Student: The target is a helix-turn-helix transcriptional regulator from Phaeodactylibacter sp., possibly just one domain: MAMYISKNINFLRKGLGFTQGDVAEKIGKTIATVSDYEKGRSLPPLDITVKLCNLFGVTLDELVSRDLAREGYSPQQPLPKEHTDKGNPELLNRLLVQKLEEVAEELKENYPEAYRKLKLEELIRKGK

The starting design is a 64-residue minibinder: SNPPEEPARTLAEILKNTGPEVTPEDAILFIDVVMKGIREARDPKIRQMAFDVLGAFLDKLEAQ

In silico complex, binder last:
Amino acid sequence: MAMYISKNINFLRKGLGFTQGDVAEKIGKTIATVSDYEKGRSLPPLDITVKLCNLFGVTLDELVSRDLAREGYSPQQPLPKEHTDKGNPELLNRLLVQKLEEVAEELKENYPEAYRKLKLEELIRKGK
Amino acid sequence: SNPPEEPARTLAEILKNTGPEVTPEDAILFIDVVMKGIREARDPKIRQMAFDVLGAFLDKLEAQ
């Protein structure tokens, strides 16, 4: 499972004709920071990721989870209204709970103060 | 300007405005992205923002 955010930032920026300086100015960062995002040296935090989504006219799931360059992304094409059966099979919810349990173990061991502030344990219990 | 201790509320508001309904598969991918950011962050302030982002996202998942 690969993250596409760095590739997509580069692809969308060039497709809209922005320089790295233009993007840096719009998101309140430096050119060096934008370069690091595009090269995969740093991951933008969510507030910056959302600013990029707004700047580029894409959703969060488009920016993060899809290889837009490989798909031949067209910013004028709306999402289809077709119902895909992505909604709520019990297997997918079990996989999500398992992911949350894995994350909870990692945070509990490595970042116990941050773990205590998150509602992971409660959410895992509710998902079971 | 908003104080730093309110980033989770601001991020939750941004999440509501940016995307369609979050599927379990997309949630798994988003969590993986945020966890990679937590592991790789050099700046504790950026890591804390990633924790706040995760918290806001978990609140969105709970609401669905």

Where do they meet?

Tutor: The binder's second and third helices lie against hydrophobic target residues, including Leu46, Leu96, Tyr111 and Leu123. Binder Asp32 and Arg39 form salt bridges with target Lys99 and Glu106. Every structure and binding effect here is computed rather than measured. Each mutant is compared with the template, the best design so far.

Student: The first mutant has Q48E, A50F and G55E. Binder Gln48 and Ala50 have no steady contacts, and Gly55 grazes target Leu118. What happens?

Tutor: It is expected to be a stronger binder and becomes the template. Phe50 packs against target Ala2 and Leu43, while Glu55 meets Leu118 and forms a salt bridge with Lys117. Glu48 stays free. The larger side chains probably fill unused space, though no single substitution can take the credit.

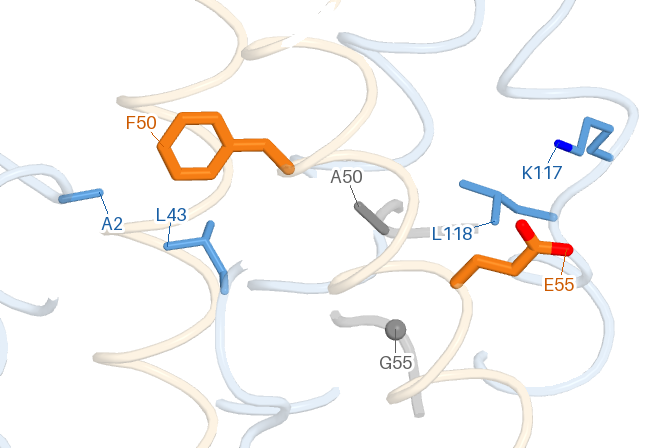
A50F and G55E beside target Ala2, Leu43, Lys117 and Leu118, with old side chains gray, new ones orange and target residues blue. Dashes in these pictures mark polar contacts in a single prediction; only those that persist from model to model count as bonds in the text.

Student: What about E5K, R39K and Q64R? Binder Glu5 is free, Arg39 pairs with target Glu106, and Gln64 brushes target Lys126.

Tutor: This mutant is less likely to bind, by the model. Lys5 touches nothing, Lys39 still meets Glu106 but loses the salt bridge, and Arg64 brings positive charge near Lys126. Either electrostatic change could be responsible.

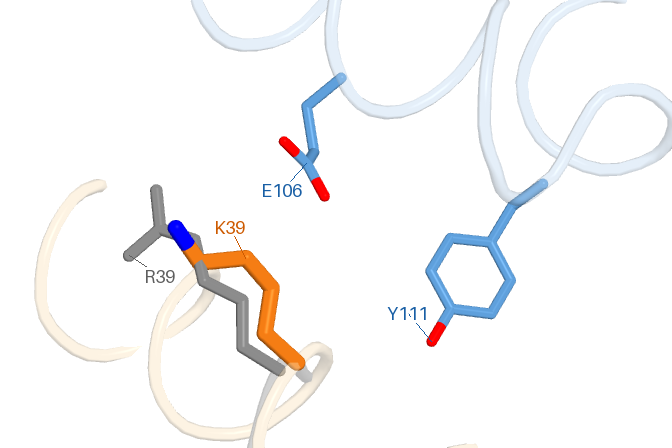
R39K near target Glu106 and Tyr111.

Student: And E5R alone, at that same free position?

Tutor: Predicted binding is about the same, so the template stays. Arg5 makes no steady contact either, which may explain why reversing the charge matters little.

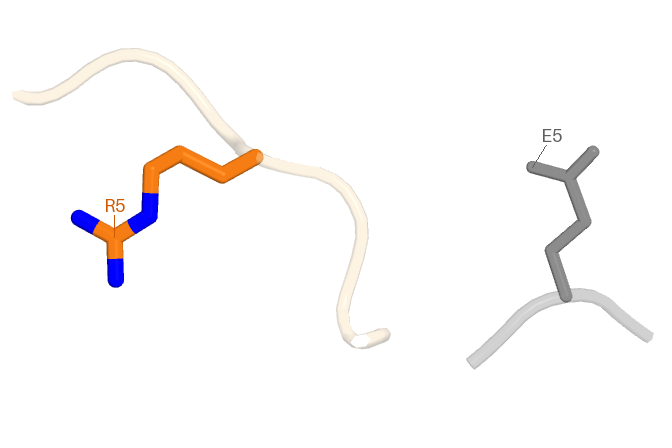
E5R, with no target residue near enough to draw.

Student: Binder Leu11 touches target Leu96 and Gly127, and its backbone hydrogen-bonds to Asn93. How does L11V fare?

Tutor: A weaker binder is expected. Val11 keeps the hydrogen bond and Leu96 but no longer reaches Gly127. Valine is shorter and less suited to a helix, and either could matter.

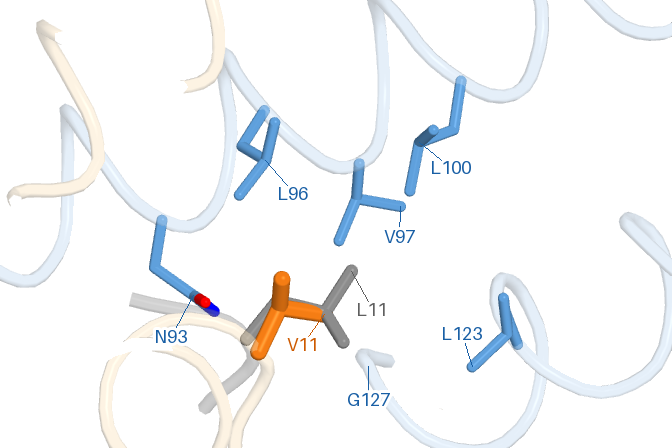
L11V among target Asn93, Leu96, Leu100 and Gly127.

Student: T23S changes a binder loop residue resting on target His83.

Tutor: The prediction is essentially unchanged. Ser23 lets go of His83, so that contact seems dispensable.

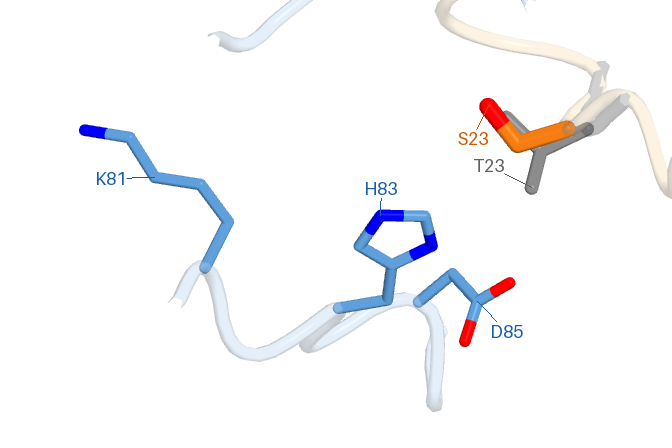
T23S near target Lys81, His83 and Asp85.

Student: Now take V22M, F30E and M49S. Binder Val22 touches target Leu46 and Val50, Phe30 touches Pro45 and Leu46, and Met49 touches Ser42 and Leu43.

Tutor: By the model, the mutant is less likely to bind. None of the new residues holds a contact, and the binder shifts. Replacing an aromatic ring with a charge beside a hydrophobic patch is a plausible cause, but the three effects cannot be separated.

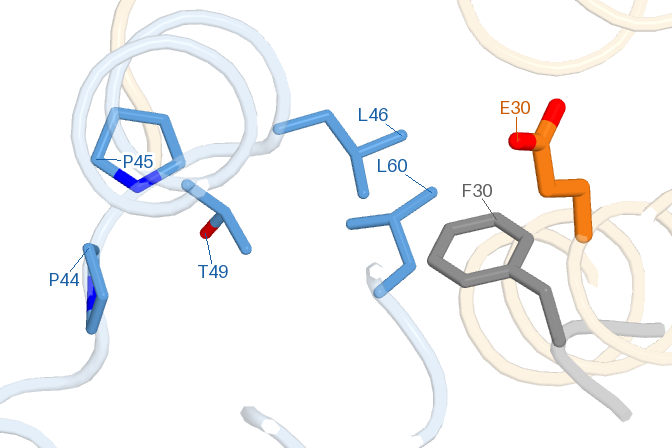
F30E near target Pro45, Leu46 and Leu60.

Student: Binder Thr10 lies against target Asn93. What does T10S do?

Tutor: The mutant is about as likely to bind, by the model. Ser10 keeps that contact, so threonine's methyl group apparently adds little.

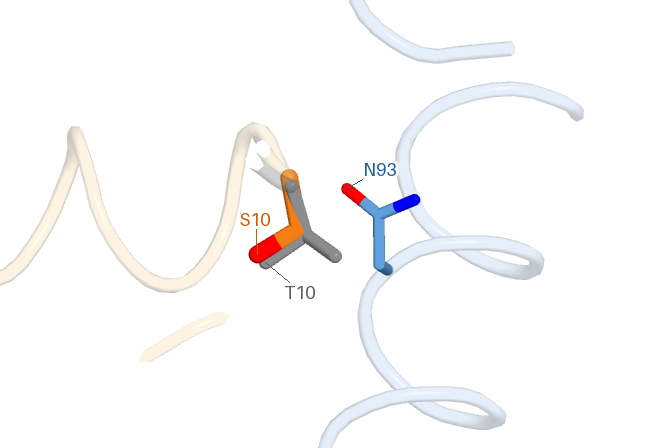
T10S beside target Asn93.

Student: And V22L, where the binder's valine meets target Leu46 and Val50?

Tutor: It is expected to be a weaker binder. Leu22 touches the same pair, but binder Phe30 loses target Pro45, and binder Ala12 loses its hydrogen bond to target Asn93. A longer side chain may crowd this loop, which would also fit the methionine mutant.

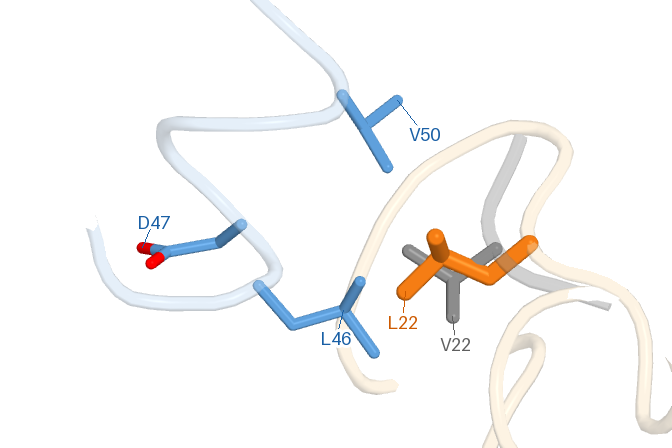
V22L beside target Leu46, Asp47 and Val50.

Student: Next come D26S, I28V and L61N. Binder Asp26 touches target Leu60 and pairs with Lys81, Ile28 sits on Leu95 and Leu96, and Leu61 sits on Leu123.

Tutor: That mutant is far less likely to bind, by the model. Ser26 and Asn61 lose their contacts, Val28 trades target Leu95 for Lys99, and the binder moves. Giving up a salt bridge and hydrophobic packing together probably costs too much.

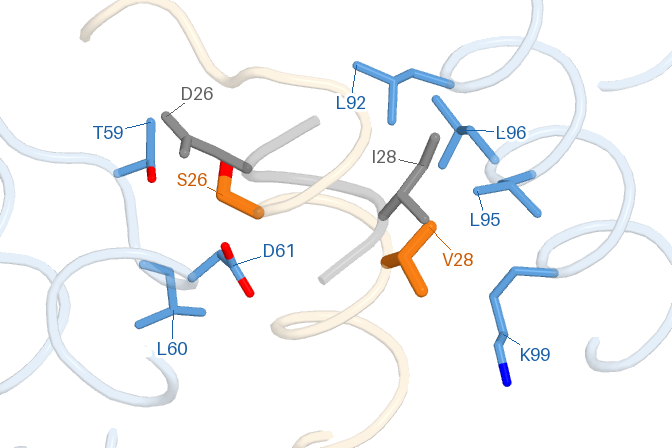
I28V and D26S near target Leu60, Leu95, Leu96 and Lys99.

Student: What of A12E, E21D and L58I? Binder Ala12 contacts target Asn93, Glu21 hydrogen-bonds to Asn54, and Leu58 lies among Leu118, Leu120 and Leu123.

Tutor: Expected binding hardly changes. Glu12 only skims target Pro89 and Asn93, Asp21 keeps the hydrogen bond, and Ile58 exchanges Leu118 for Lys119 while holding the other leucines. That patch seems to accept either hydrophobic shape.

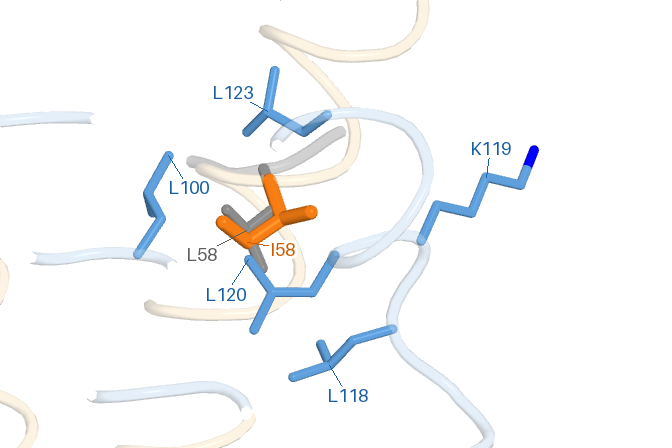
L58I among target Leu118, Lys119, Leu120 and Leu123.

Student: And E21D by itself, at the hydrogen bond to target Asn54?

Tutor: The prediction is level with the template. The shorter acid still reaches Asn54, so either length appears to serve.

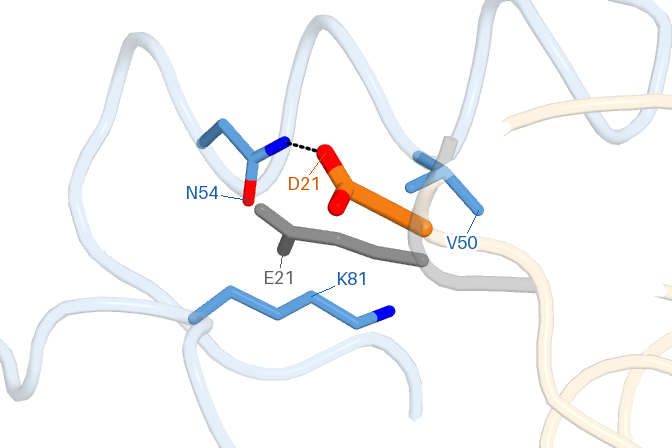
E21D near target Val50, Asn54 and Lys81.

Student: M49E replaces the binder methionine lying against target Ser42 and Leu43. What follows?

Tutor: This is expected to be a much stronger binder, and it becomes the template. Glu49 has no steady contact, but the binder settles differently. Its first helix leaves target Asn93 and Gly127, with binder Thr10 and Leu11 now on target Val64 and binder Pro7 on target Ser65. The gain may come from this rearrangement, though the contacts don't show why glutamate prompts it.

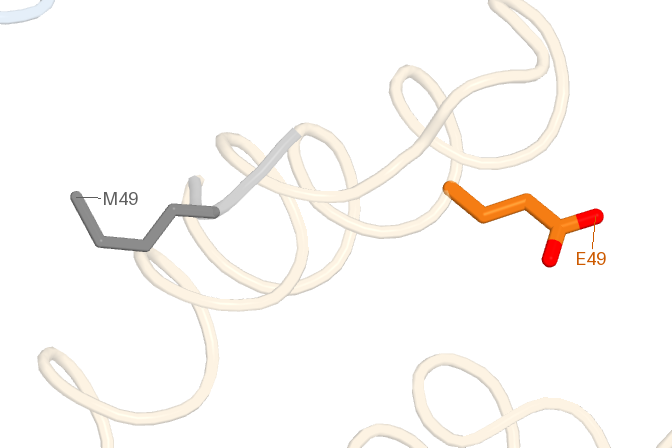
M49E, with no target residue within drawing range.

Student: What about P7I, where that proline now meets target Ser65?

Tutor: The mutant is more likely to bind, by the model, and is carried forward. Ile7 keeps Ser65, while binder Asn2 gains hydrogen bonds to the backbone of target Val64 and Ser65. Removing proline's constraint may let the binder's N-terminus lie closer.

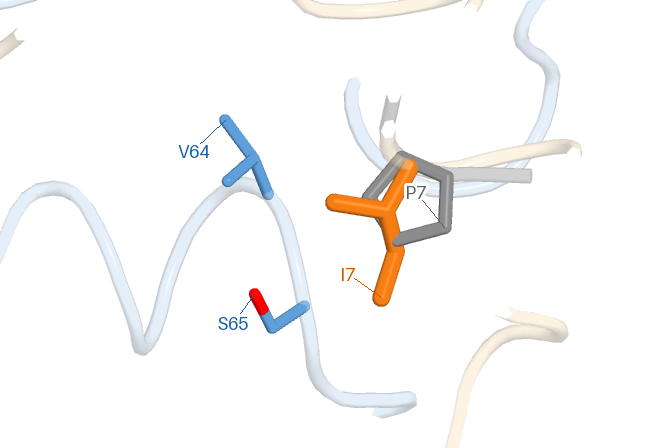
P7I beside target Val64 and Ser65.

Student: Consider E48T, F51M and E62D. Binder Glu48 is free, and Phe51 touches target Leu107, Tyr111 and Ala114. Binder Glu62 sits near target Glu122 and makes a backbone hydrogen bond with Lys126.

Tutor: It is expected to be neither a stronger nor a weaker binder. Thr48 stays free, Met51 keeps all three partners, and Asp62 touches target Leu123 and forms a salt bridge with Lys126. Binder Arg47 loses its hydrogen bond to target Tyr111, so gains and losses may cancel.

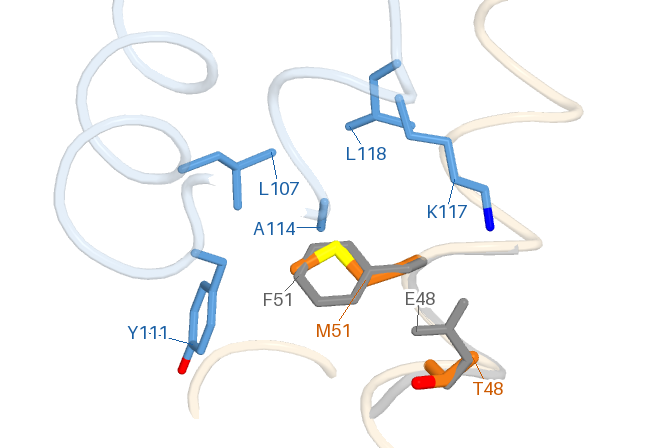
F51M and E48T near target Leu107, Tyr111 and Ala114.

Student: And N17S, E25W and F57Y? Binder Asn17 touches target Pro45 and hydrogen-bonds to the Leu43 backbone, Glu25 grazes Thr84 and Lys86, and Phe57 rests on Leu46.

Tutor: The model makes this mutant less likely to bind. Ser17 keeps the hydrogen bond but loses Pro45, Trp25 packs against and hydrogen-bonds to target Glu82, and Tyr57 stays on Leu46. Binder Pro3 and Glu6 also release target Tyr4. Lost packing or a hydroxyl in hydrophobic surroundings might outweigh the tryptophan's contacts.

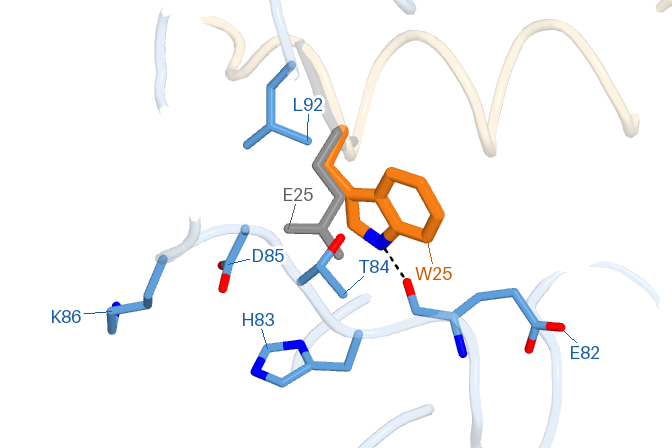
E25W near target Glu82, Thr84 and Lys86.

Student: Binder Leu29 touches target Val50. How does L29I compare?

Tutor: It is about equally likely to bind, by the model. Ile29 adds target Leu60, while the binder's N-terminus loses contacts with target Tyr4 and Arg66, perhaps an even trade.

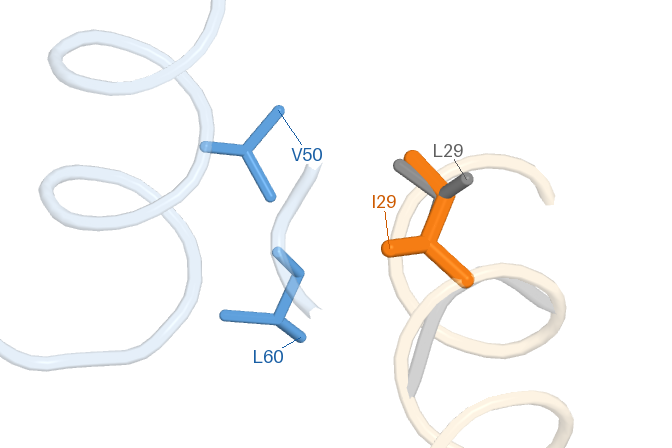
L29I beside target Val50 and Leu60.

Student: What about N2K, P3R and D26E? Binder Asn2 contacts target Tyr4, Val64, Ser65 and Arg66, Pro3 touches Tyr4, and Asp26 now meets Leu46 and Val50.

Tutor: Expected binding stays much the same. Lys2 and Arg3 only brush Tyr4, and Glu26 touches target Leu46 and Asp47. Asn2's hydrogen bonds vanish at no clear cost, so they may not explain the gain from P7I.

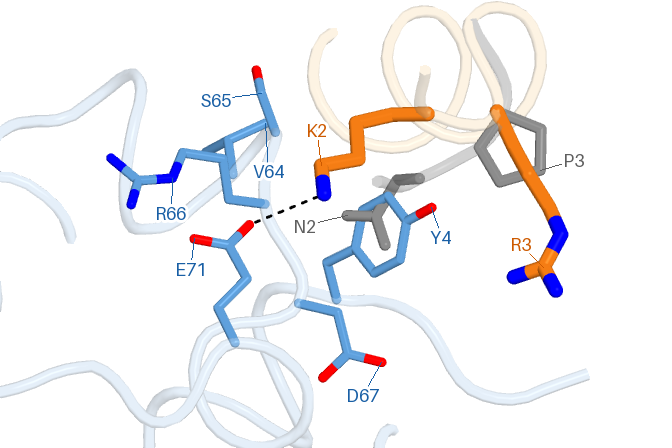
N2K and P3R near target Tyr4, Val64, Ser65 and Arg66.

Student: Which design is best overall?

Tutor: The template carrying P7I, Q48E, M49E, A50F and G55E. It is expected to be a much stronger binder than the starting design, and its modelled interface is confident.

Its sequence is: SNPPEEIARTLAEILKNTGPEVTPEDAILFIDVVMKGIREARDPKIREEFFDVLEAFLDKLEAQ

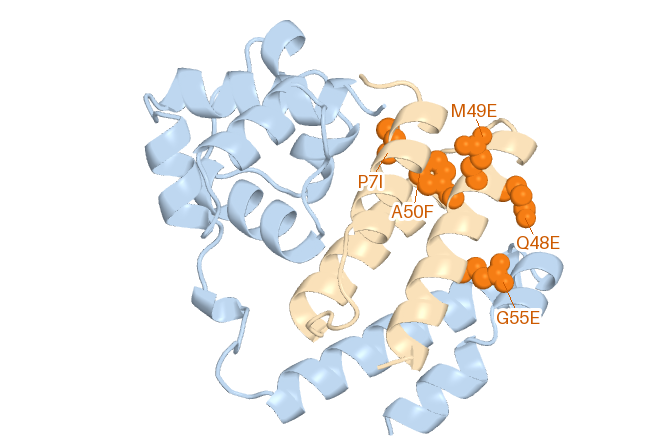
The final complex, with the target pale blue, the binder pale orange and side chains differing from the start as orange spheres.

Student: So what does this target want from a binder?

Tutor: The predictions favor broad hydrophobic coverage. Binder Ile14, Phe30 and Phe57 cover target Leu46, and binder Ile28 covers target Leu95 and Leu96. Binder Met35 and Phe51 meet target Leu107, while binder Leu58 and Leu61 meet target Leu123. Methionine at 51 and isoleucine at 29 or 58 appear tolerated. Around this core, binder Asp32, Lys36 and Arg39 pair with target Lys99, Asp61 and Glu106.

The clearest single gains are glutamate at binder position 49 and isoleucine at 7, with the first helix lying against target Val64 and Ser65. Phe50 and Glu55 arrive in a favored mutant, but the former's contacts and the latter's salt bridge are absent from the final complex.

The predictions disfavor shortening binder Leu11 or enlarging Val22, at least in the earlier pose. Less certainly, since these substitutions come in groups, they argue against polar residues at binder positions 30 and 61, losing Arg39's salt bridge, and placing positive charge beside target Lys126.